User: The target is S-adenosylmethionine decarboxylase.

Target sequence: MIGRHLILEHWGGNLDPETLAEAMEAAAVAAGATVLSRHFHPFEGGGVTGVLMLAESHVTVHTWPEHGYAALDLFMCGDAPVEAAADHLDAALAPARTSRQIVPRGVPA

Starting minibinder: SEYERLMIQAAEALLNGERERADRLVEEAFNRAGAEEPSELLEGLVSGLMETVRAGEQDLIKELFEIYVRHLRAWRKRMAQ

Predicted starting complex, target first:
């Protein structure tokens, strides 16, 4: 197994672009990752698309403020504690409803 | 994925200074996308960004991201109708 993909959904959480970027960066650090760069674009009418590039990992987000919804994806290599990053995001952004699914990546046949 | 392939090719085009070709490759990815594939498009973008990092051209990360955002903005307008 080369890594894990955690698919995280937030409904009714904090979607403020600055808060979101800070929470994503803190979550990555909580999982032991080194942040290389961040690229966030807020759209007119609301919504954010963002990428946080990590040394051998990444975190991404799309938001739809009209639905109170954020789609977050955490890709971390090895046995990096991707759940700890997701727990941090849940705590920092306080969604009314959240769901998560973890998919292994790079599993040998 | 096909999105991953197109975004890697766009990153390679940028590494070769072929900015117009990079733009067309990203456009092609969005033209193929369905209404419910924004996460897969973004995952494809990350593959392209990693290619620029491996080549040591971190300045191109921002350029590829901005090409992506330009096409994402257009795609969002189409999906709103």
């Amino acid at each position: 197994m080369i890594g894990r993909h955690l698919i995280l959904e937030h409904w009714g959480g904090n979607l403020d672009p600055e808060t979101l970027a800070e929470a994503m960066e803190a979550a990555a650090v909580a999982a032991g990752a080194t942040v290389l760069s961040r690229h966030f674009h807020p759209f007119e009418g609301g919504g954010v698309t963002g990428v946080l590039m990590l040394a051998e990992s990444h975190v991404t987000v799309h938001t739809w403020p009209e639905h109170g919804y954020a789609a977050l994806d955490l890709f971390m290599c090895g046995d990096a504690p991707v759940e700890a990053a997701a727990d941090h995001l849940d705590a920092a952004l306080a969604p009314a409803r959240t769901s998560r699914q973890i998919v292994p990546r790079g599993v040998p046949a | 994925s096909e999105y991953e392939r197109l975004m890697i090719q766009a990153a390679e085009a940028l590494l070769n200074g072929e900015r117009e070709r990079a733009d067309r490759l990203v456009e092609e990815a969005f033209n193929r996308a369905g209404a419910e594939e924004p996460s897969e498009l973004l995952e494809g973008l990350v593959s392209g960004l990693m290619e620029t990092v491996r080549a040591g051209e971190q300045d191109l990360i921002k350029e590829l991201f901005e090409i992506y955002v330009r096409h994402l903005r257009a795609w969002r307008k189409r999906m709103a109708q």

Reply: All structures and changes in binding discussed here are predictions, not measurements.

User: What does Arg73His + Arg76Trp do to the binder?

Reply: Both arginines, in helix 4, lie against target Phe43, and Arg73 hydrogen-bonds to target His41. The variant comes out about level in the prediction, so the starting design remains the parent. His73 keeps the Phe43 contact, while Trp76 only grazes target His62. Neither arginine seems essential.

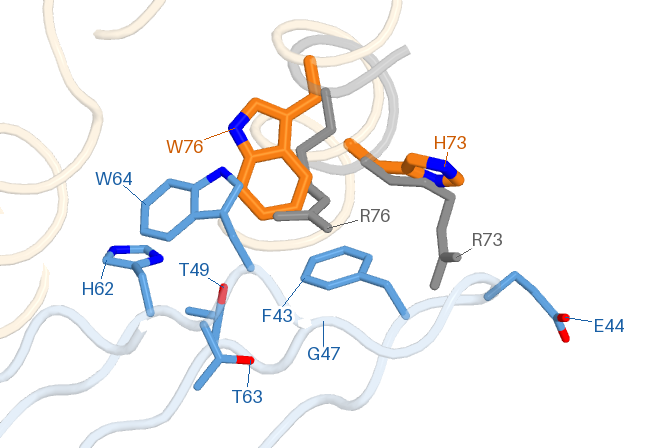
Arg73His + Arg76Trp near target Phe43 and His62, with old side chains gray, new ones orange and target residues blue. In every panel, a dashed line is a polar contact in that particular model; the text goes by what most predictions agree on, which may be fewer bonds.

User: What about Ser39Tyr + Arg76Ile?

Reply: Ser39, in helix 3, brushes target Ala71 and Asp73, and Arg76 rests on target Phe43. This is a poorer predicted binder than the parent. It cannot be placed reliably on the target, so contacts offer no explanation.

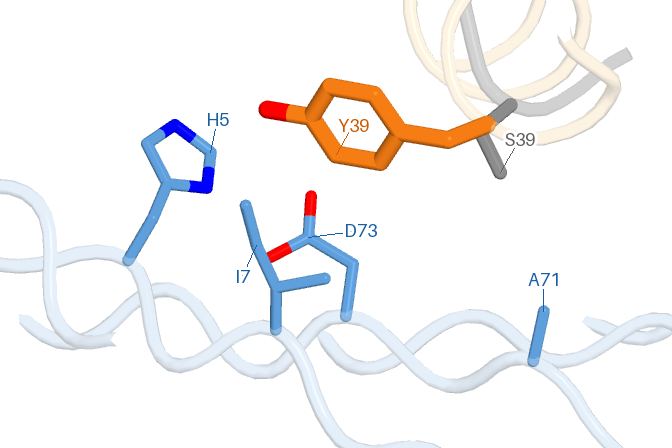
Ser39Tyr near target His5, Ala71 and Asp73.

User: And Glu43Gln + Val46Ala?

Reply: Both helix 3 residues touch target His58, with Glu43 also hydrogen-bonding to it. The variant comes out ahead in the prediction and becomes the parent. Gln43 hydrogen-bonds to target Thr60 and meets target Asp73, while Ala46 stays against His58. Binder Leu42 and Leu49 gain contacts with target Val61 and Val51, respectively. Removing a negative charge near Asp73 may ease repulsion, and alanine may let the helix settle closer, but their effects cannot be separated.

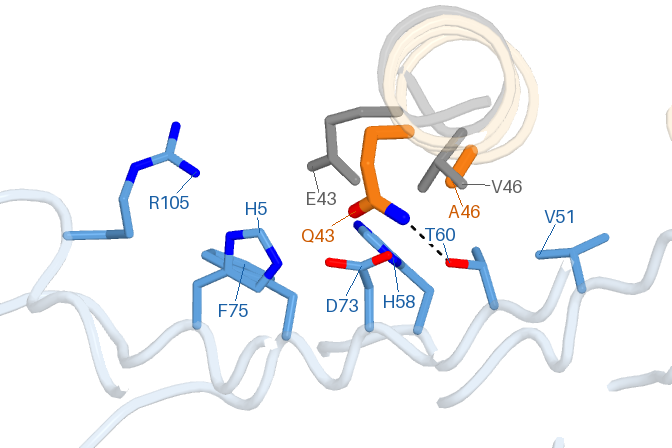
Glu43Gln + Val46Ala beside target His58, Thr60 and Asp73.

User: How does Asp23Glu + Leu42Met compare?

Reply: Asp23, in helix 2, has no lasting target contact, whereas Leu42, in helix 3, sits on target Thr49, Thr60 and Val61. The pair falls far behind in the prediction. Glu23 stays uninvolved, and Met42 keeps the threonines but loses Val61. Flexible methionine probably fits this patch of sheet less well than branched leucine, though it is not changed alone.

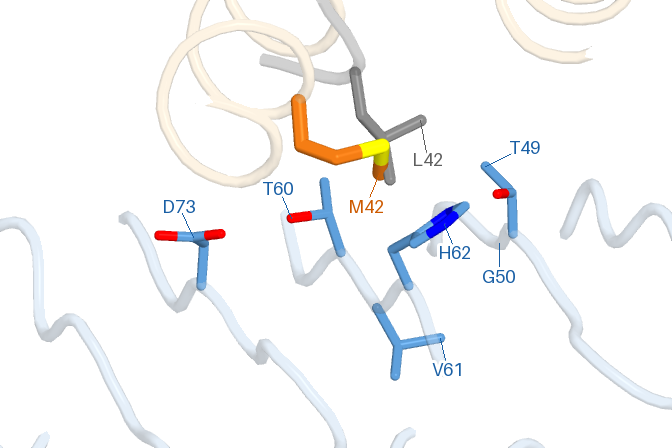
Leu42Met among target Thr49, Thr60 and Val61.

User: What happens with Ser39Pro + Leu72Gln?

Reply: Ser39 lightly touches target Ala71 and Asp73, and Leu72, in helix 4, lies against target Phe43, Thr49 and His62. The result is a poorer predicted binder. Pro39 makes no stable contact, and Gln72 hydrogen-bonds to Thr49 but loses His62. Binder Pro38 also comes away from target His62 and Trp64. Proline may disturb the start of helix 3, or a polar amide may suit the Phe43 ring less well than leucine.

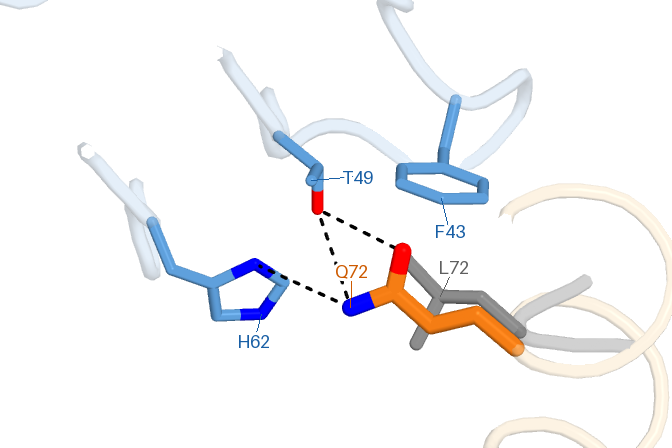
Leu72Gln beside target Phe43, Thr49 and His62.

User: And with Met50Leu + Tyr68Thr?

Reply: Met50, in helix 3, leans on target Met53, and Tyr68, in helix 4, skims target Thr49. This variant is a much poorer predicted binder. Its placement is too uncertain to read contacts from. The loss could involve methionine's reach or tyrosine's support of the binder's fold, but both are guesses.

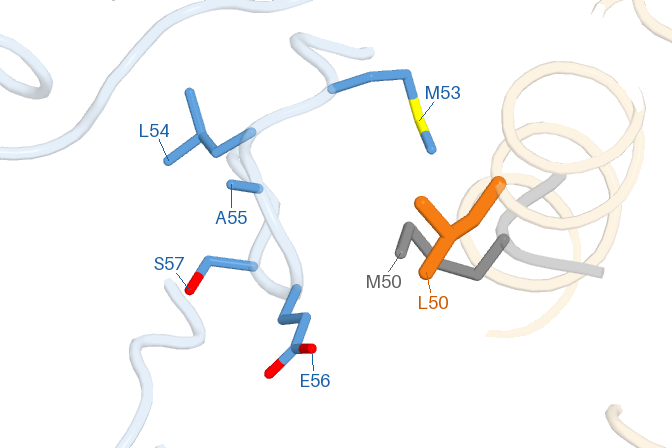
Met50Leu near target Met53, Leu54 and Ala55.

User: What does Ile61Ala do alone?

Reply: Ile61, in helix 4, presses against target His39. The prediction puts the variant ahead, making it the new parent. Ala61 only grazes His39, and binder Arg76 loses a hydrogen bond to the backbone of target Gly46. Reduced contact does not explain the gain. Isoleucine may crowd His39, or alanine may help by favoring a helical backbone.

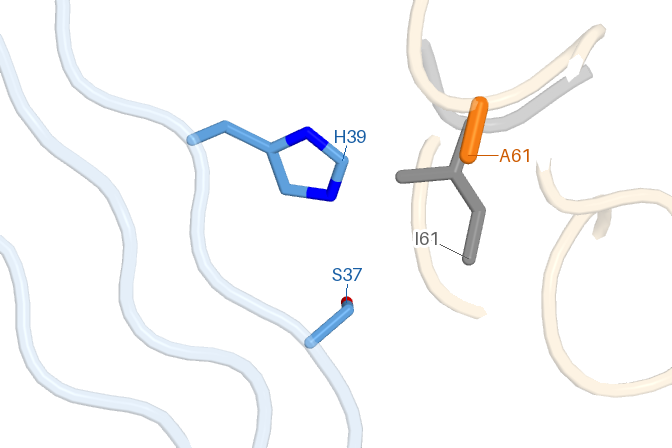
Ile61Ala next to target Ser37 and His39.

User: How about Pro38Glu + Thr52Leu?

Reply: In helix 3, Pro38 rests on target Trp64, while Thr52 has no persistent target contact. This is a better predicted binder, and both substitutions carry forward. Glu38 lies against target His62, and Leu52 stays off the interface. Binder Leu72 loses target His62, and binder Arg76 loses target Phe43. Glutamate may suit the neighboring histidine, or leucine may stabilize the helix, but neither can be credited separately.

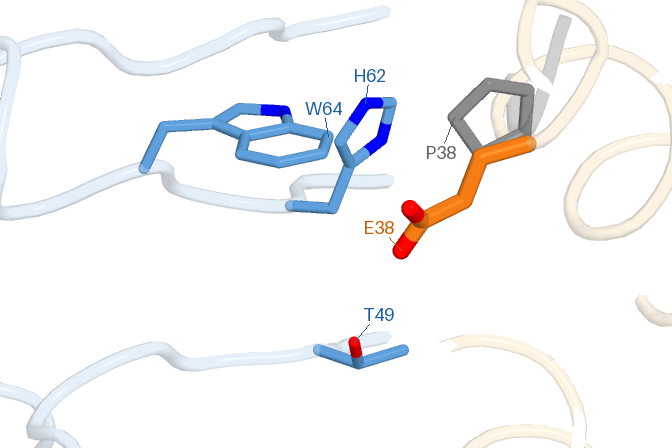
Pro38Glu near target Thr49, His62 and Trp64.

User: What follows from Glu38Asn + Gln43Ile?

Reply: Glu38 touches target His62. Gln43 hydrogen-bonds to target His58 and Thr60 and contacts target Asp73 and Phe75. The variant comes out far behind in the prediction. Asn38 hydrogen-bonds to His62 and reaches target Trp64, while Ile43 touches His58 and Asp73 without any hydrogen bonding. A nonpolar side chain in that polar patch is a plausible cause, although Asn38 may contribute.

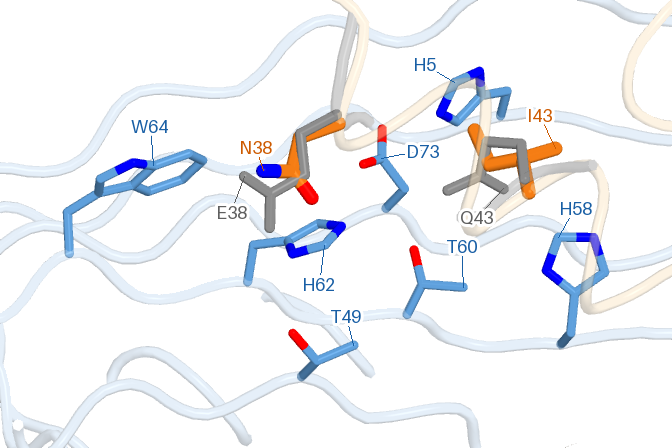
Glu38Asn + Gln43Ile with target His58, Thr60, His62 and Trp64.

User: And Phe65Tyr + Val69Ser?

Reply: From helix 4, Phe65 covers target His39, Phe40 and His41, and Val69 meets target His41 and Phe43. Replacing them gives a much poorer predicted binder, with no dependable bound arrangement. Both substitutions introduce hydroxyl groups, which may be costly to bury against this strand, but there are no contacts to check that against.

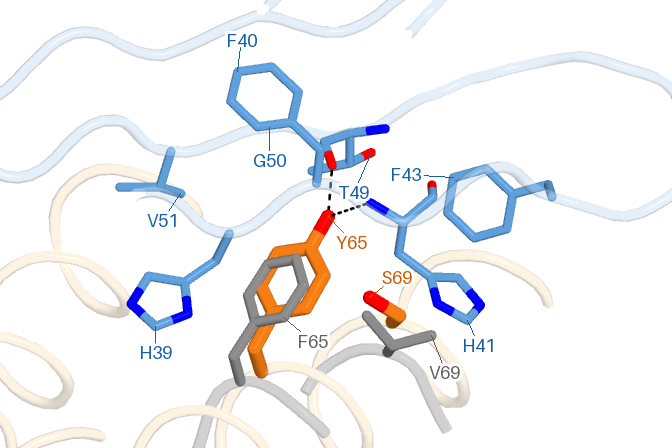
Phe65Tyr + Val69Ser along target His39, Phe40, His41 and Phe43.

User: How does Gln43Tyr + Arg76Glu fare?

Reply: Gln43 hydrogen-bonds to target His58 and Thr60, and Arg76 to target Thr49. In the prediction, this variant lands far behind the parent. Tyr43 contacts target His58, Phe75 and Arg105 but lacks glutamine's hydrogen bonds. Glu76 bonds to target His62, and binder Arg73 loses its salt bridge to target Glu44. The ring may be a poor replacement for the amide, and the charge reversal could add to the cost.

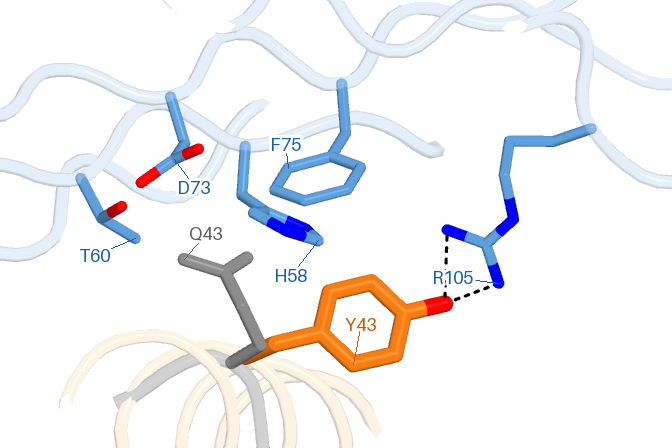
Gln43Tyr among target His58, Thr60, Phe75 and Arg105.

User: What about Leu42Asn by itself?

Reply: Leu42 nestles against target Thr49, Val51 and Thr60. This single substitution makes a much poorer predicted binder. Asn42 leaves that patch to hydrogen-bond with target His62, and binder Gln43 loses its bonds to target His58 and Thr60. Asparagine is roughly leucine's shape but polar, which suggests that nonpolar packing matters here and a new hydrogen bond cannot replace it.

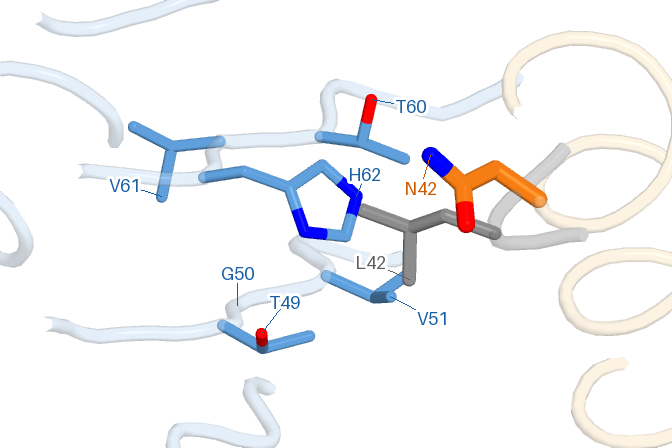
Leu42Asn with target Thr49, Val51, Thr60 and His62.

User: And Ala46Ser + Lys62Arg?

Reply: Ala46 sits against target His58, and Lys62, in helix 4, just reaches target His39. The variant comes out behind in the prediction. Both new residues keep those contacts, and binder Ser39 gains a hydrogen bond to target His62, so the contacts leave the decline unexplained. Serine's polarity or weaker preference for helices may be involved.

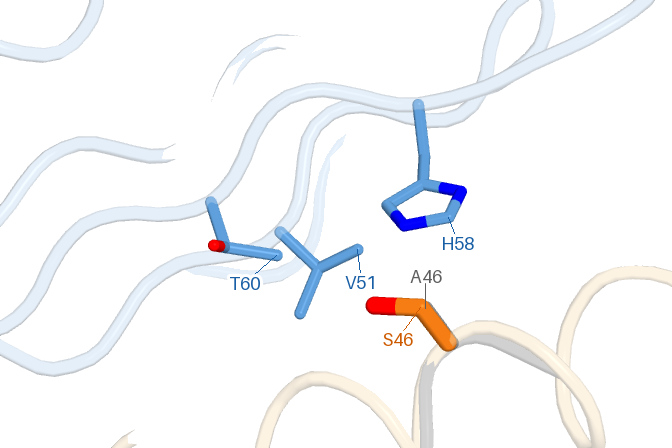
Ala46Ser beside target Val51, His58 and Thr60.

User: What is the effect of Ser39Trp + Val69Thr?

Reply: Ser39 skims target His62, Ala71 and Asp73, while Val69 lies on target His41 and Phe43. The prediction places the variant far behind. Trp39 contacts target His5 and hydrogen-bonds to Asp73, and Thr69 keeps valine's partners. The added contacts do not account for the loss. Tryptophan may be too bulky, or threonine may bury a hydroxyl where a methyl fits better.

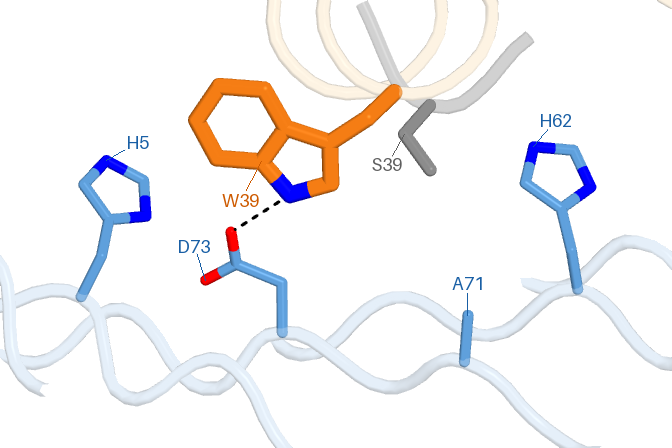
Ser39Trp near target His5, His62, Ala71 and Asp73.

User: How about Arg73Pro + Met79Leu?

Reply: Arg73 touches target Phe43 and forms a salt bridge with target Glu44. Met79, near the end of helix 4, has no regular target contact. The variant is a better predicted binder and takes over as parent. Pro73 keeps Phe43 without the salt bridge, and Leu79 remains uninvolved. Target Thr49 now meets binder Phe65 instead of Leu72, and binder Arg76 hydrogen-bonds to the backbone of target Thr63. Proline usually disrupts helices, so it may reposition this helix's end usefully, though Leu79 could also matter.

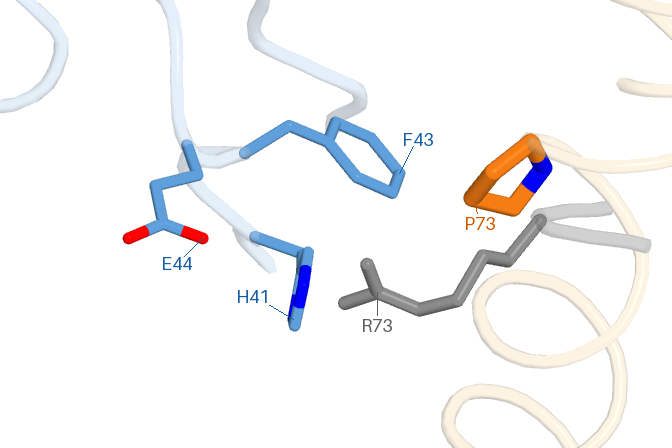
Arg73Pro next to target His41, Phe43 and Glu44.

User: What does Ser39Tyr + Leu42His give?

Reply: Ser39 brushes target His62, Ala71 and Asp73, and Leu42 rests on target Thr49, Val51 and Thr60. This pair ends up far behind in the prediction. Tyr39 hydrogen-bonds to target His5, and His42 gives up leucine's patch to bond with target His62, which binder Glu38 no longer touches. The resemblance to Leu42Asn points to lost nonpolar packing, perhaps compounded by tyrosine's bulk.

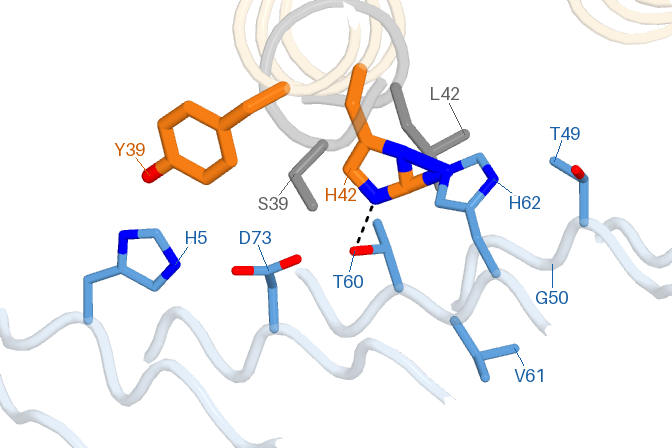
Ser39Tyr + Leu42His with target His5, Thr49, Thr60 and His62.

User: And Leu42Tyr + Gln43Phe?

Reply: Leu42 occupies that same patch, while Gln43 in this parent hydrogen-bonds to target Asp73 and touches target Phe75. The outcome is a much poorer predicted binder. Tyr42 turns to hydrogen-bond with target His62, and Phe43 lies among target His5, His58 and Phe75 without bonding to Asp73. The rings probably sacrifice both leucine's fit and glutamine's polar pairing.

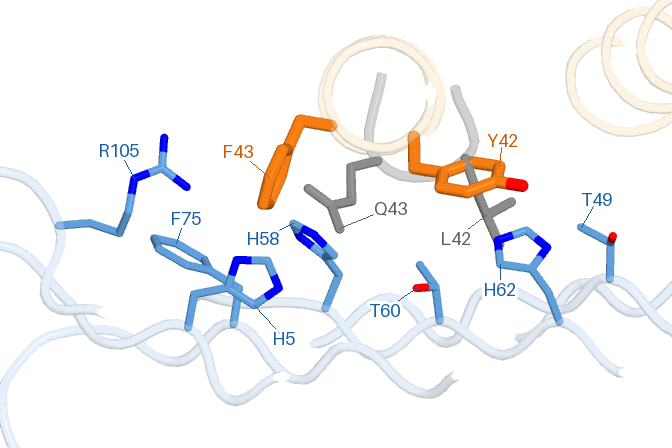
Leu42Tyr + Gln43Phe among target His5, His58, His62 and Phe75.

User: Which design is best overall?

Reply: The parent carrying Pro38Glu + Glu43Gln + Val46Ala + Thr52Leu + Ile61Ala + Arg73Pro + Met79Leu is best. It is a far better predicted binder than the start, and its interface is modelled with confidence.

Its sequence: SEYERLMIQAAEALLNGERERADRLVEEAFNRAGAEEESELLQGLASGLMELVRAGEQDLAKELFEIYVRHLPAWRKRLAQ

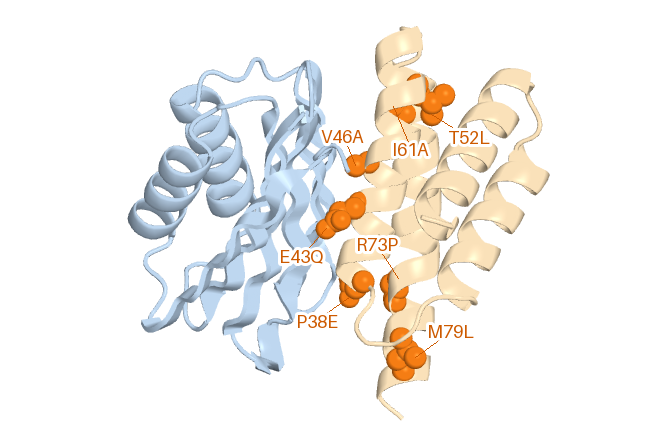
The whole final complex, with the target pale blue, the binder pale orange and side chains that differ from the start as orange spheres.

User: What does this target want from a binder?

Reply: The predictions favor two helices laying mostly nonpolar side chains across the target's sheet. On binder helix 3, the clearest preference is Leu42, against target Thr49, Val51 and Thr60. Beside it, they favor a neutral hydrogen-bonding Gln43 near target Asp73 and a small Ala46 against target His58. Binder Leu49 and Met50 cover target Met53, and binder Glu38 meets target His62.

On helix 4, the favored arrangement has aromatic Phe65 over target His39, Phe40 and His41, with nonpolar Val69, Leu72 and Pro73 around target Phe43. Alanine is preferred to isoleucine at binder position 61.

The predictions argue against polar or aromatic replacements for binder Leu42, nonpolar or aromatic ones for Gln43, large rings at position 39, and added polarity at positions 46, 65, 69 and 72. Only Ile61Ala and Leu42Asn are seen in isolation, so the other preferences are less certain. Above all, the predictions favor keeping leucine's snug fit on the sheet over trading it for a hydrogen bond to target His62.